User: The target is a bacterial sensory transduction regulator from Saprospira, possibly just one domain of it.

Target sequence: MKELADYQATIEAAIQKLGVDPKVCRTDKENRWHLHRGNAEIVVLLRESTTFEQKKRPSLVIVSPIVVVPAAIEARQELMELILKTNHQLITESFSMTREQAGHEVVYLSSTYFIEEMSEKEIEYSLSSQSYFALQFTSMLRKRFMGIDDKETAQKEHTPFKLDDE

Starting minibinder: ENVFDLFDDEQLKQFVVHGVGRDLSPEELEEVMELLDALPPEERREAMISGILRGMSGGMTLEEFKEWLKEFKEEYRRR

Folding the sequences together gives this model.
């Protein structure tokens, strides 16, 4: 019988294999890990989702903030079209948008899996894939829509995972 | 136009390295790049974008990449 703690251990083994100490990146009791890859933030969540038959199933959720939505209507429309058209092509990740507390709208990249069917290797691949997309998409979209030049992160062939700076 | 259209060919090659190339030796990866460089420019960009998405979901062996590329070329040229 697998419990939430067994899935926690599998997630932490995958994080460890990516070169990060899971005890240091774990942020709270809600099974949340916080990693970075360059300037890209990757939040990993283990939670229970209610399924079709009102059954709870454990889910792996990987979330990355990408870019703040510009206030200018033309730029906003351009960004929305870009990410919607990209969603059509993406396989496991998707863009979404939500309003933050201060009224800013933020575009996220995320993926969600029922973790019961995943091996440690598949979790590792999912983290690697989303973190690399998040790294590249934040660099490109923040430059284009926010005027932020993050050339160092975008230019590195192998940008390692790292912990949050204090 | 989508987000991948904002990247130039060298940037798309880096996606290929991290997706398709994640489990390839340096020699195998160089062969992947040579196969891509042999394509006409527009076909190459489309192959890289398609290959990025497939490779990021699971990686590929060199043999799988060659089979995938053969199928891609056949489909692309039917258009």
């Amino acid at each position: 019988m697998k419990e939430l703690a067994d899935y926690q251990a599998t997630i932490e083994a995958a994080i460890q294999k990516l070169g990060v100490d899971p005890k240091v990146c774990r942020t709270d009791k809600e099974n949340r890990w916080h990693l970075h890859r360059g300037n890209a933030e990757i939040v990993v969540l283990l939670r229970e989702s209610t399924t079709f038959e009102q059954k709870k199933r454990p889910s792996l959720v990987i979330v990355s903030p990408i870019v703040v939505v510009p206030a200018a209507i033309e730029a906003r429309q351009e960004l929305m079209e870009l990410i919607l058209k990209t969603n059509h092509q993406l396989i496991t990740e998707s863009f979404s948008m939500t309003r933050e507390q201060a009224g800013h709208e933020v575009v996220y990249l995320s993926s969600t899996y029922f973790i019961e069917e995943m091996s440690e290797k598949e979790i590792e691949y999912s983290l690697s894939s989303q973190s690399y997309f998040a790294l590249q998409f934040t660099s490109m979209l923040r430059k284009r829509f926010m005027g932020i030049d993050d050339k160092e992160t975008a230019q590195k062939e192998h940008t390692p995972f790292k912990l949050d700076d204090e | 136009e989508n987000v991948f259209d904002l990247f130039d060919d060298e940037q798309l090659k880096q996606f290929v390295v991290h997706g398709v190339g994640r489990d390839l030796s340096p020699e195998e990866l160089e062969e992947v790049m040579e196969l891509l460089d042999a394509l006409p420019p527009e076909e190459r960009r489309e192959a890289m974008i398609s290959g990025i998405l497939r490779g990021m979901s699971g990686g590929m062996t060199l043999e799988e990449f060659k089979e995938w590329l053969k199928e891609f070329k056949e489909e692309y040229r039917r258009r």

Reply: None of these binders has been made or tested; all structures and outcomes are computed.

User: Tell me whether changing the binder's leucine 6 to aspartate and phenylalanine 7 to threonine tends to improve or spoil binding.

Reply: It tends to spoil predicted binding badly. In the starting design, loop residue Leu6 rests against the target's Met140 and Arg144, and Phe7 against Gln136, Phe137 and Met140. The variant has no reliable pose. Smaller, polar side chains probably suit this largely greasy patch poorly, though the two effects cannot be separated.

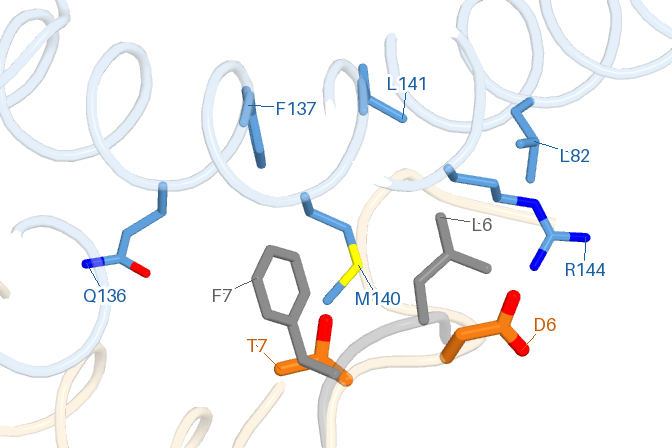
Leucine 6 to aspartate and phenylalanine 7 to threonine, overlaid on the earlier pose, with old side chains gray, new ones orange, and target residues including Phe137 and Met140 blue. Each close-up shows one of several predicted models, with close polar atoms joined by dashes; some don't hold up in repeat predictions, and the text doesn't count them.

User: Is binding enhanced by glycine 19 to isoleucine?

Reply: No, predicted binding is greatly diminished. Gly19, in the binder's first helix, has no steady target contact, and with isoleucine the complex cannot be modelled confidently. No lost contact explains this; perhaps this parent lacks room for a branched side chain.

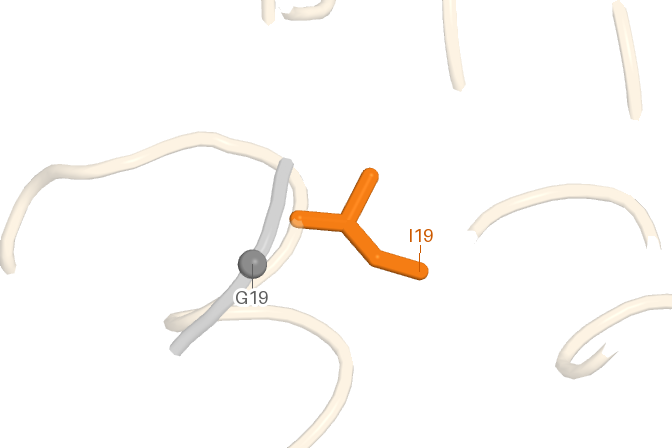
Glycine 19 to isoleucine, with no target residue near enough to draw.

User: What consequence does valine 3 to isoleucine have?

Reply: Essentially none in the prediction. Loop residue Val3 nestles among the target's Leu82, Thr86, Phe95, Phe137 and Leu141, with a backbone hydrogen bond to Thr86. Isoleucine keeps that bond and touches Thr86, Phe137 and Leu141, so this hydrophobic pocket seems to accept either. The starting design remains the parent.

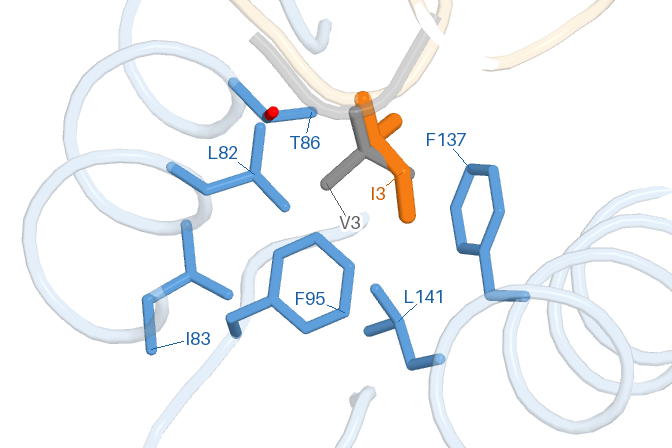
Valine 3 to isoleucine beside the target's Thr86, Phe137 and Leu141.

User: Do leucine 6 to valine, glutamine 11 to leucine and methionine 56 to isoleucine together improve or spoil binding?

Reply: They are predicted to spoil it severely, leaving no dependable pose. Gln11, in the first helix, only grazes the target's Met140, but Leu6 leans on Met140 and Arg144, and Met56, in the third helix, lies against Ser129, Tyr132 and Phe133. Shorter, beta-branched replacements may miss those surfaces, though no substitution is isolated.

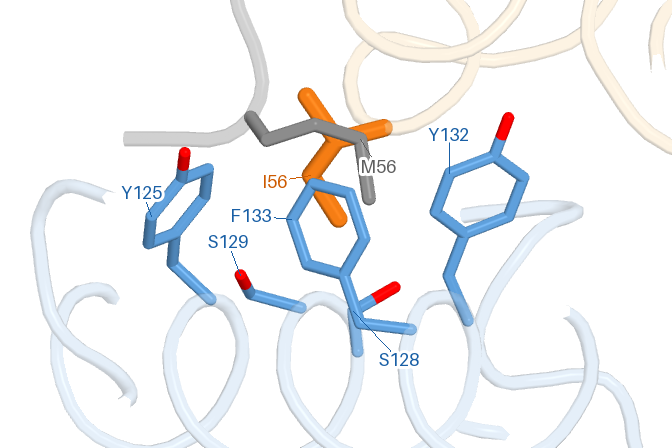
Methionine 56 to isoleucine near the target's Ser129, Tyr132 and Phe133.

User: Is binding enhanced by glutamine 14 to glycine, phenylalanine 15 to methionine and glycine 58 to alanine?

Reply: Yes, predicted binding is enhanced, and this becomes the parent. In the first helix, Gln14 only brushes the target, whereas Gly14 makes a backbone hydrogen bond to the target's Tyr132. Met15 keeps phenylalanine's contacts with Tyr132, Phe133 and Gln136. Loop position 58 hardly reaches the target's Tyr125 either way, but the binder's Gly55 gains a backbone hydrogen bond to it. Less bulk may let the helix settle closer, but the credit belongs to the set.

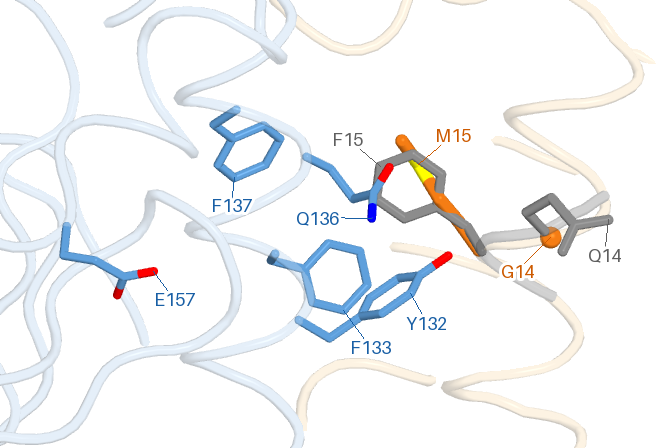
Glutamine 14 to glycine and phenylalanine 15 to methionine by the target's Tyr132, Phe133 and Gln136.

User: What consequence do glutamate 1 to lysine and arginine 22 to lysine have?

Reply: Modelled binding becomes much weaker. Glu1 scarcely meets the target, while Lys1 reaches its Leu82 but brings a positive charge near its Arg144. Loop residue Arg22 lies against the target's Tyr125, which Lys22 only skims, and Gly55 loses its bond there. Charge repulsion and the loss of arginine's flat end group could both contribute.

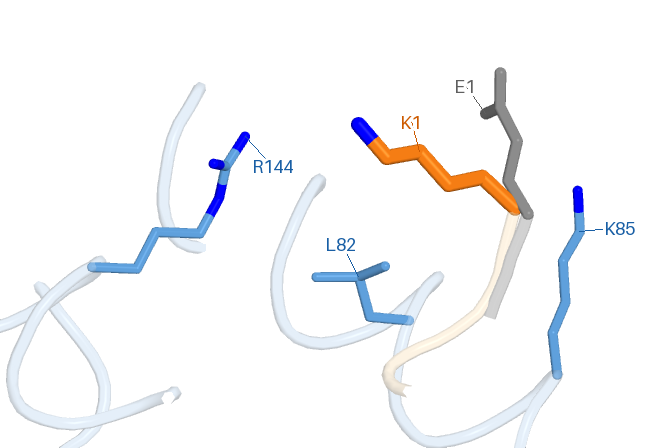
Glutamate 1 to lysine near the target's Leu82, Lys85 and Arg144.

User: Tell me whether valine 3 to isoleucine with glycine 51 to valine tends to improve or spoil binding.

Reply: It tends to improve predicted binding, and both substitutions carry forward. Ile3 keeps the bond to the target's Thr86 and trades Phe95 for Leu141. Position 51, in the third helix, has no steady target contact before or after, yet Met56 now reaches the target's Phe137 and Ala58 hydrogen-bonds through its backbone to Tyr125. Since Ile3 alone was neutral earlier, Val51 may help by steadying the binder, but it is never tried alone.

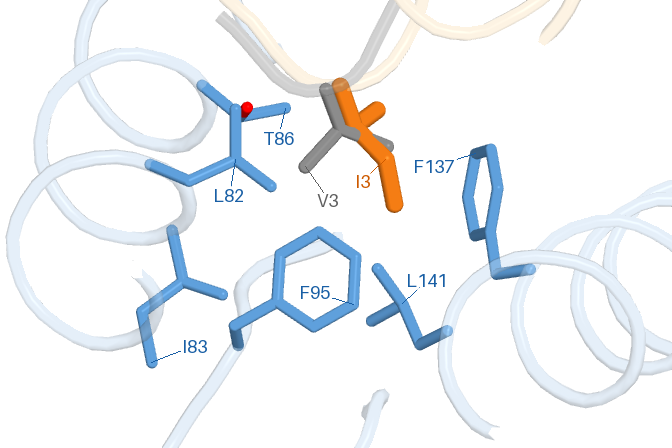
Valine 3 to isoleucine among the target's Leu82, Thr86, Phe137 and Leu141.

User: Is binding enhanced by asparagine 2 to arginine?

Reply: No, it is diminished in the model. Asn2, in the opening loop, touches the target's Thr86 and hydrogen-bonds to Gln89. Arginine keeps that bond but lies against the target's positively charged Lys85, which may be unfavorable. Elsewhere, Phe7 loses the target's Phe137, Met15 loses Phe133 and Gly55 loses its bond to Tyr125.

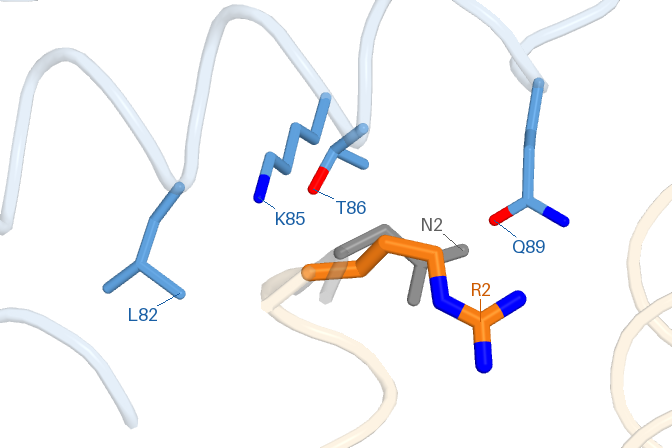
Asparagine 2 to arginine beside the target's Lys85, Thr86 and Gln89.

User: What consequence do asparagine 2 to isoleucine, isoleucine 3 to tyrosine and serine 57 to threonine have?

Reply: Predicted binding becomes far weaker, with no trustworthy pose. Isoleucine cannot make Asn2's side-chain hydrogen bond to the target's Gln89, tyrosine may overfill Ile3's pocket, and threonine adds a branch where loop residue Ser57 meets the target's Thr92. Any of these could be responsible.

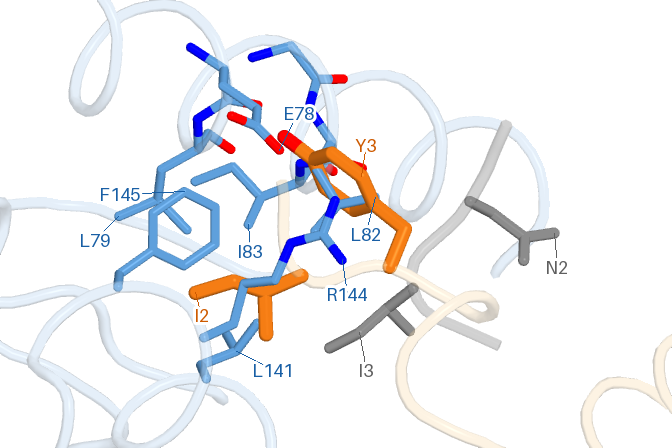
Asparagine 2 to isoleucine and isoleucine 3 to tyrosine, overlaid on the earlier pose near the target's Leu82, Leu141 and Arg144.

User: Does isoleucine 3 to leucine tend to improve or spoil binding?

Reply: It tends to spoil predicted binding. Leucine keeps isoleucine's contacts and adds the target's Phe95, although Met56 loses the target's Phe137. The local contacts do not explain the decline; the beta branch shared by valine and isoleucine may hold this loop in a better shape.

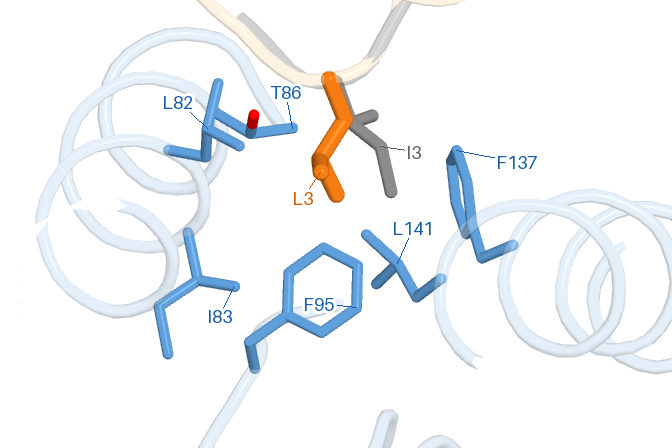
Isoleucine 3 to leucine among the target's Leu82, Phe95, Phe137 and Leu141.

User: Is binding enhanced by isoleucine 3 to valine with serine 57 to isoleucine?

Reply: No, computed binding is sharply diminished. Val3 keeps the pocket contacts and adds the target's Phe95, while Ile57 touches Ile91 as well as Thr92. However, Gly55 loses its bond to the target's Tyr125, and Met56 loses Leu90 and Glu93. Valine served in earlier parents, so a bulky Ile57 shifting its neighbors is the likelier cause, though unproven.

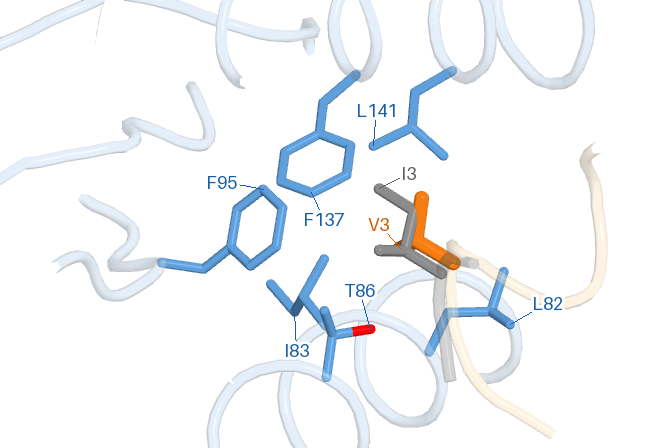
Isoleucine 3 to valine beside the target's Thr86, Phe95 and Phe137.

User: What consequence do isoleucine 3 to threonine, leucine 53 to tyrosine and serine 57 to threonine have?

Reply: Binding is expected to become much weaker, and no convincing pose emerges. Thr3 would put a hydroxyl in the hydrophobic pocket. Tyrosine adds bulk where Leu53, in the third helix, meets the target's Gln89, and Thr57 may crowd the target's Thr92. Their shares are unknown.

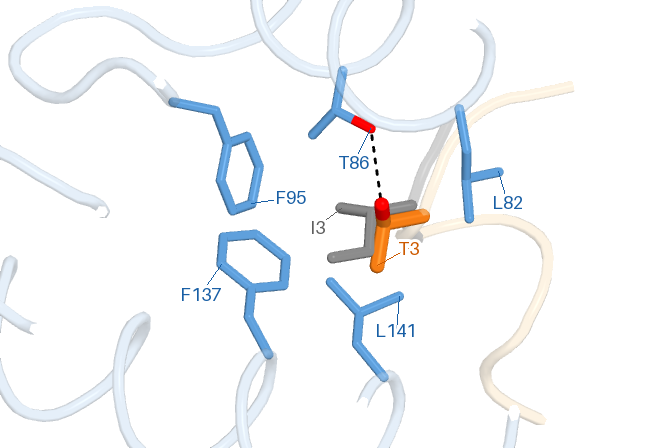
Isoleucine 3 to threonine near the target's Leu82, Phe95 and Leu141.

User: Tell me whether arginine 22 to asparagine with leucine 53 to lysine tends to improve or spoil binding.

Reply: It tends to spoil modelled binding heavily. Arg22 forms a salt bridge with the target's Glu124 and rests on Tyr125, whereas short, neutral asparagine just grazes Ser128. Lys53 keeps leucine's contact with the target's Gln89 and adds a hydrogen bond, but Asn2 loses its own bond to Gln89, and Gly55 its bond to Tyr125. The new bond apparently cannot repay these losses.

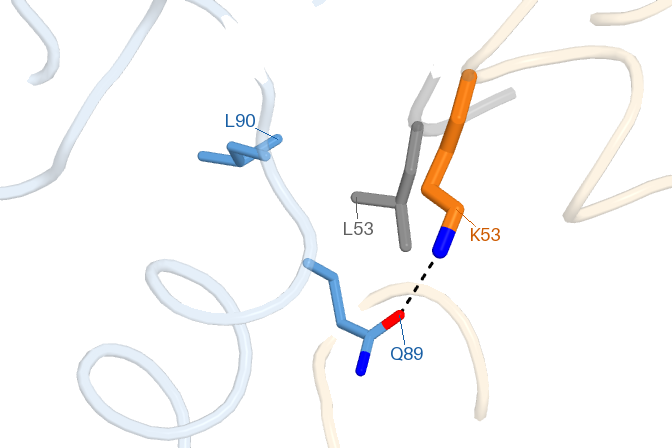
Leucine 53 to lysine by the target's Gln89 and Leu90.

User: Is binding enhanced by glycine 19 to isoleucine on the current parent?

Reply: Yes, predicted binding is enhanced, and the substitution is kept. Gly19's backbone hydrogen bond to the target's Tyr125 gives way to Ile19 lying against Phe133, a good hydrophobic match. Met56 gains a backbone bond to Tyr125 as Ala58 loses one, and Ser57 hydrogen-bonds to the target's Thr92. The same substitution did badly in the second round, so the intervening changes presumably make room for it.

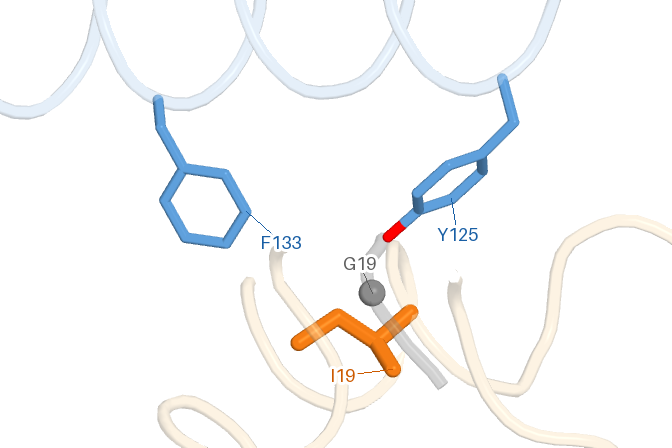
Glycine 19 to isoleucine near the target's Tyr125 and Phe133.

User: What consequence do phenylalanine 4 to proline and phenylalanine 7 to tyrosine have?

Reply: Predicted binding becomes far weaker, with no credible pose, so the parent stays. Loop residue Phe4 sits against the target's Phe133 and Phe137, and Phe7 against Gln136, Phe137 and Met140. Proline removes an aromatic ring and constrains the backbone, while tyrosine may bury a hydroxyl. Either could do the damage.

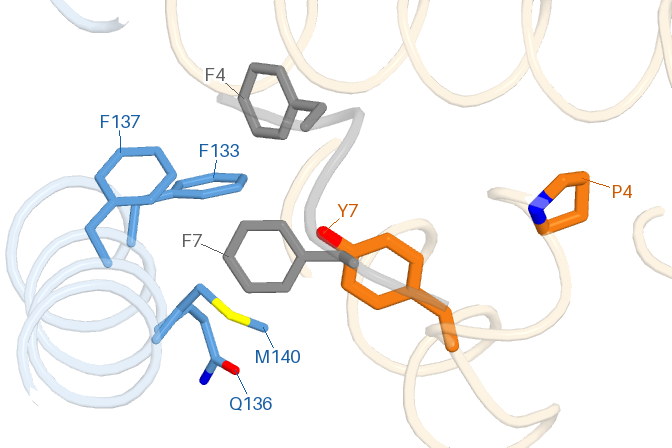
Phenylalanine 4 to proline and phenylalanine 7 to tyrosine, overlaid on the earlier pose by the target's Phe133, Phe137 and Met140.

User: Which design is best overall, and what does this target want?

Reply: The best carries Ile3, Gly14, Met15, Ile19, Val51 and Ala58. It has a confidently modelled interface and is predicted to bind far better than the start.

Final sequence: ENIFDLFDDEQLKGMVVHIVGRDLSPEELEEVMELLDALPPEERREAMISVILRGMSAGMTLEEFKEWLKEFKEEYRRR

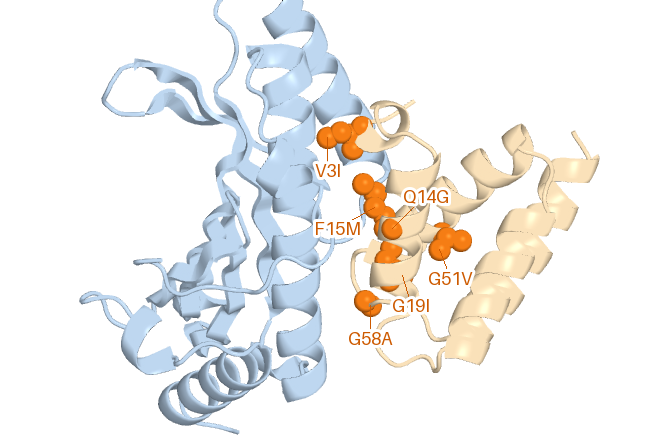
The final complex, with the target pale blue, the binder pale orange and side chains that differ from the start as orange spheres.

The predictions favor hydrophobic cover for the target's helical surface. Binder position 3 suits isoleucine or valine in the pocket around the target's Leu82, Phe137 and Leu141. The binder's Phe4, Leu6 and Phe7 cover the target's Phe133, Phe137 and Met140, while Met15, Ile52 and Met56 gather around Phe133. Ile19 joins them, but is favored only alongside the earlier substitutions.

Around this core, the predictions favor the binder's Asn2 and Leu53 at the target's Gln89, a small Ser57 at Thr92, Arg22 against Tyr125, and backbone hydrogen bonds to Tyr125 and Tyr132. They disfavor leucine at position 3 and arginine at 2. Less certainly, since these changes come in combinations, they warn against positive charge at 1, polar replacements at 3, 6 or 7, proline at 4, and extra bulk at 3 or 57.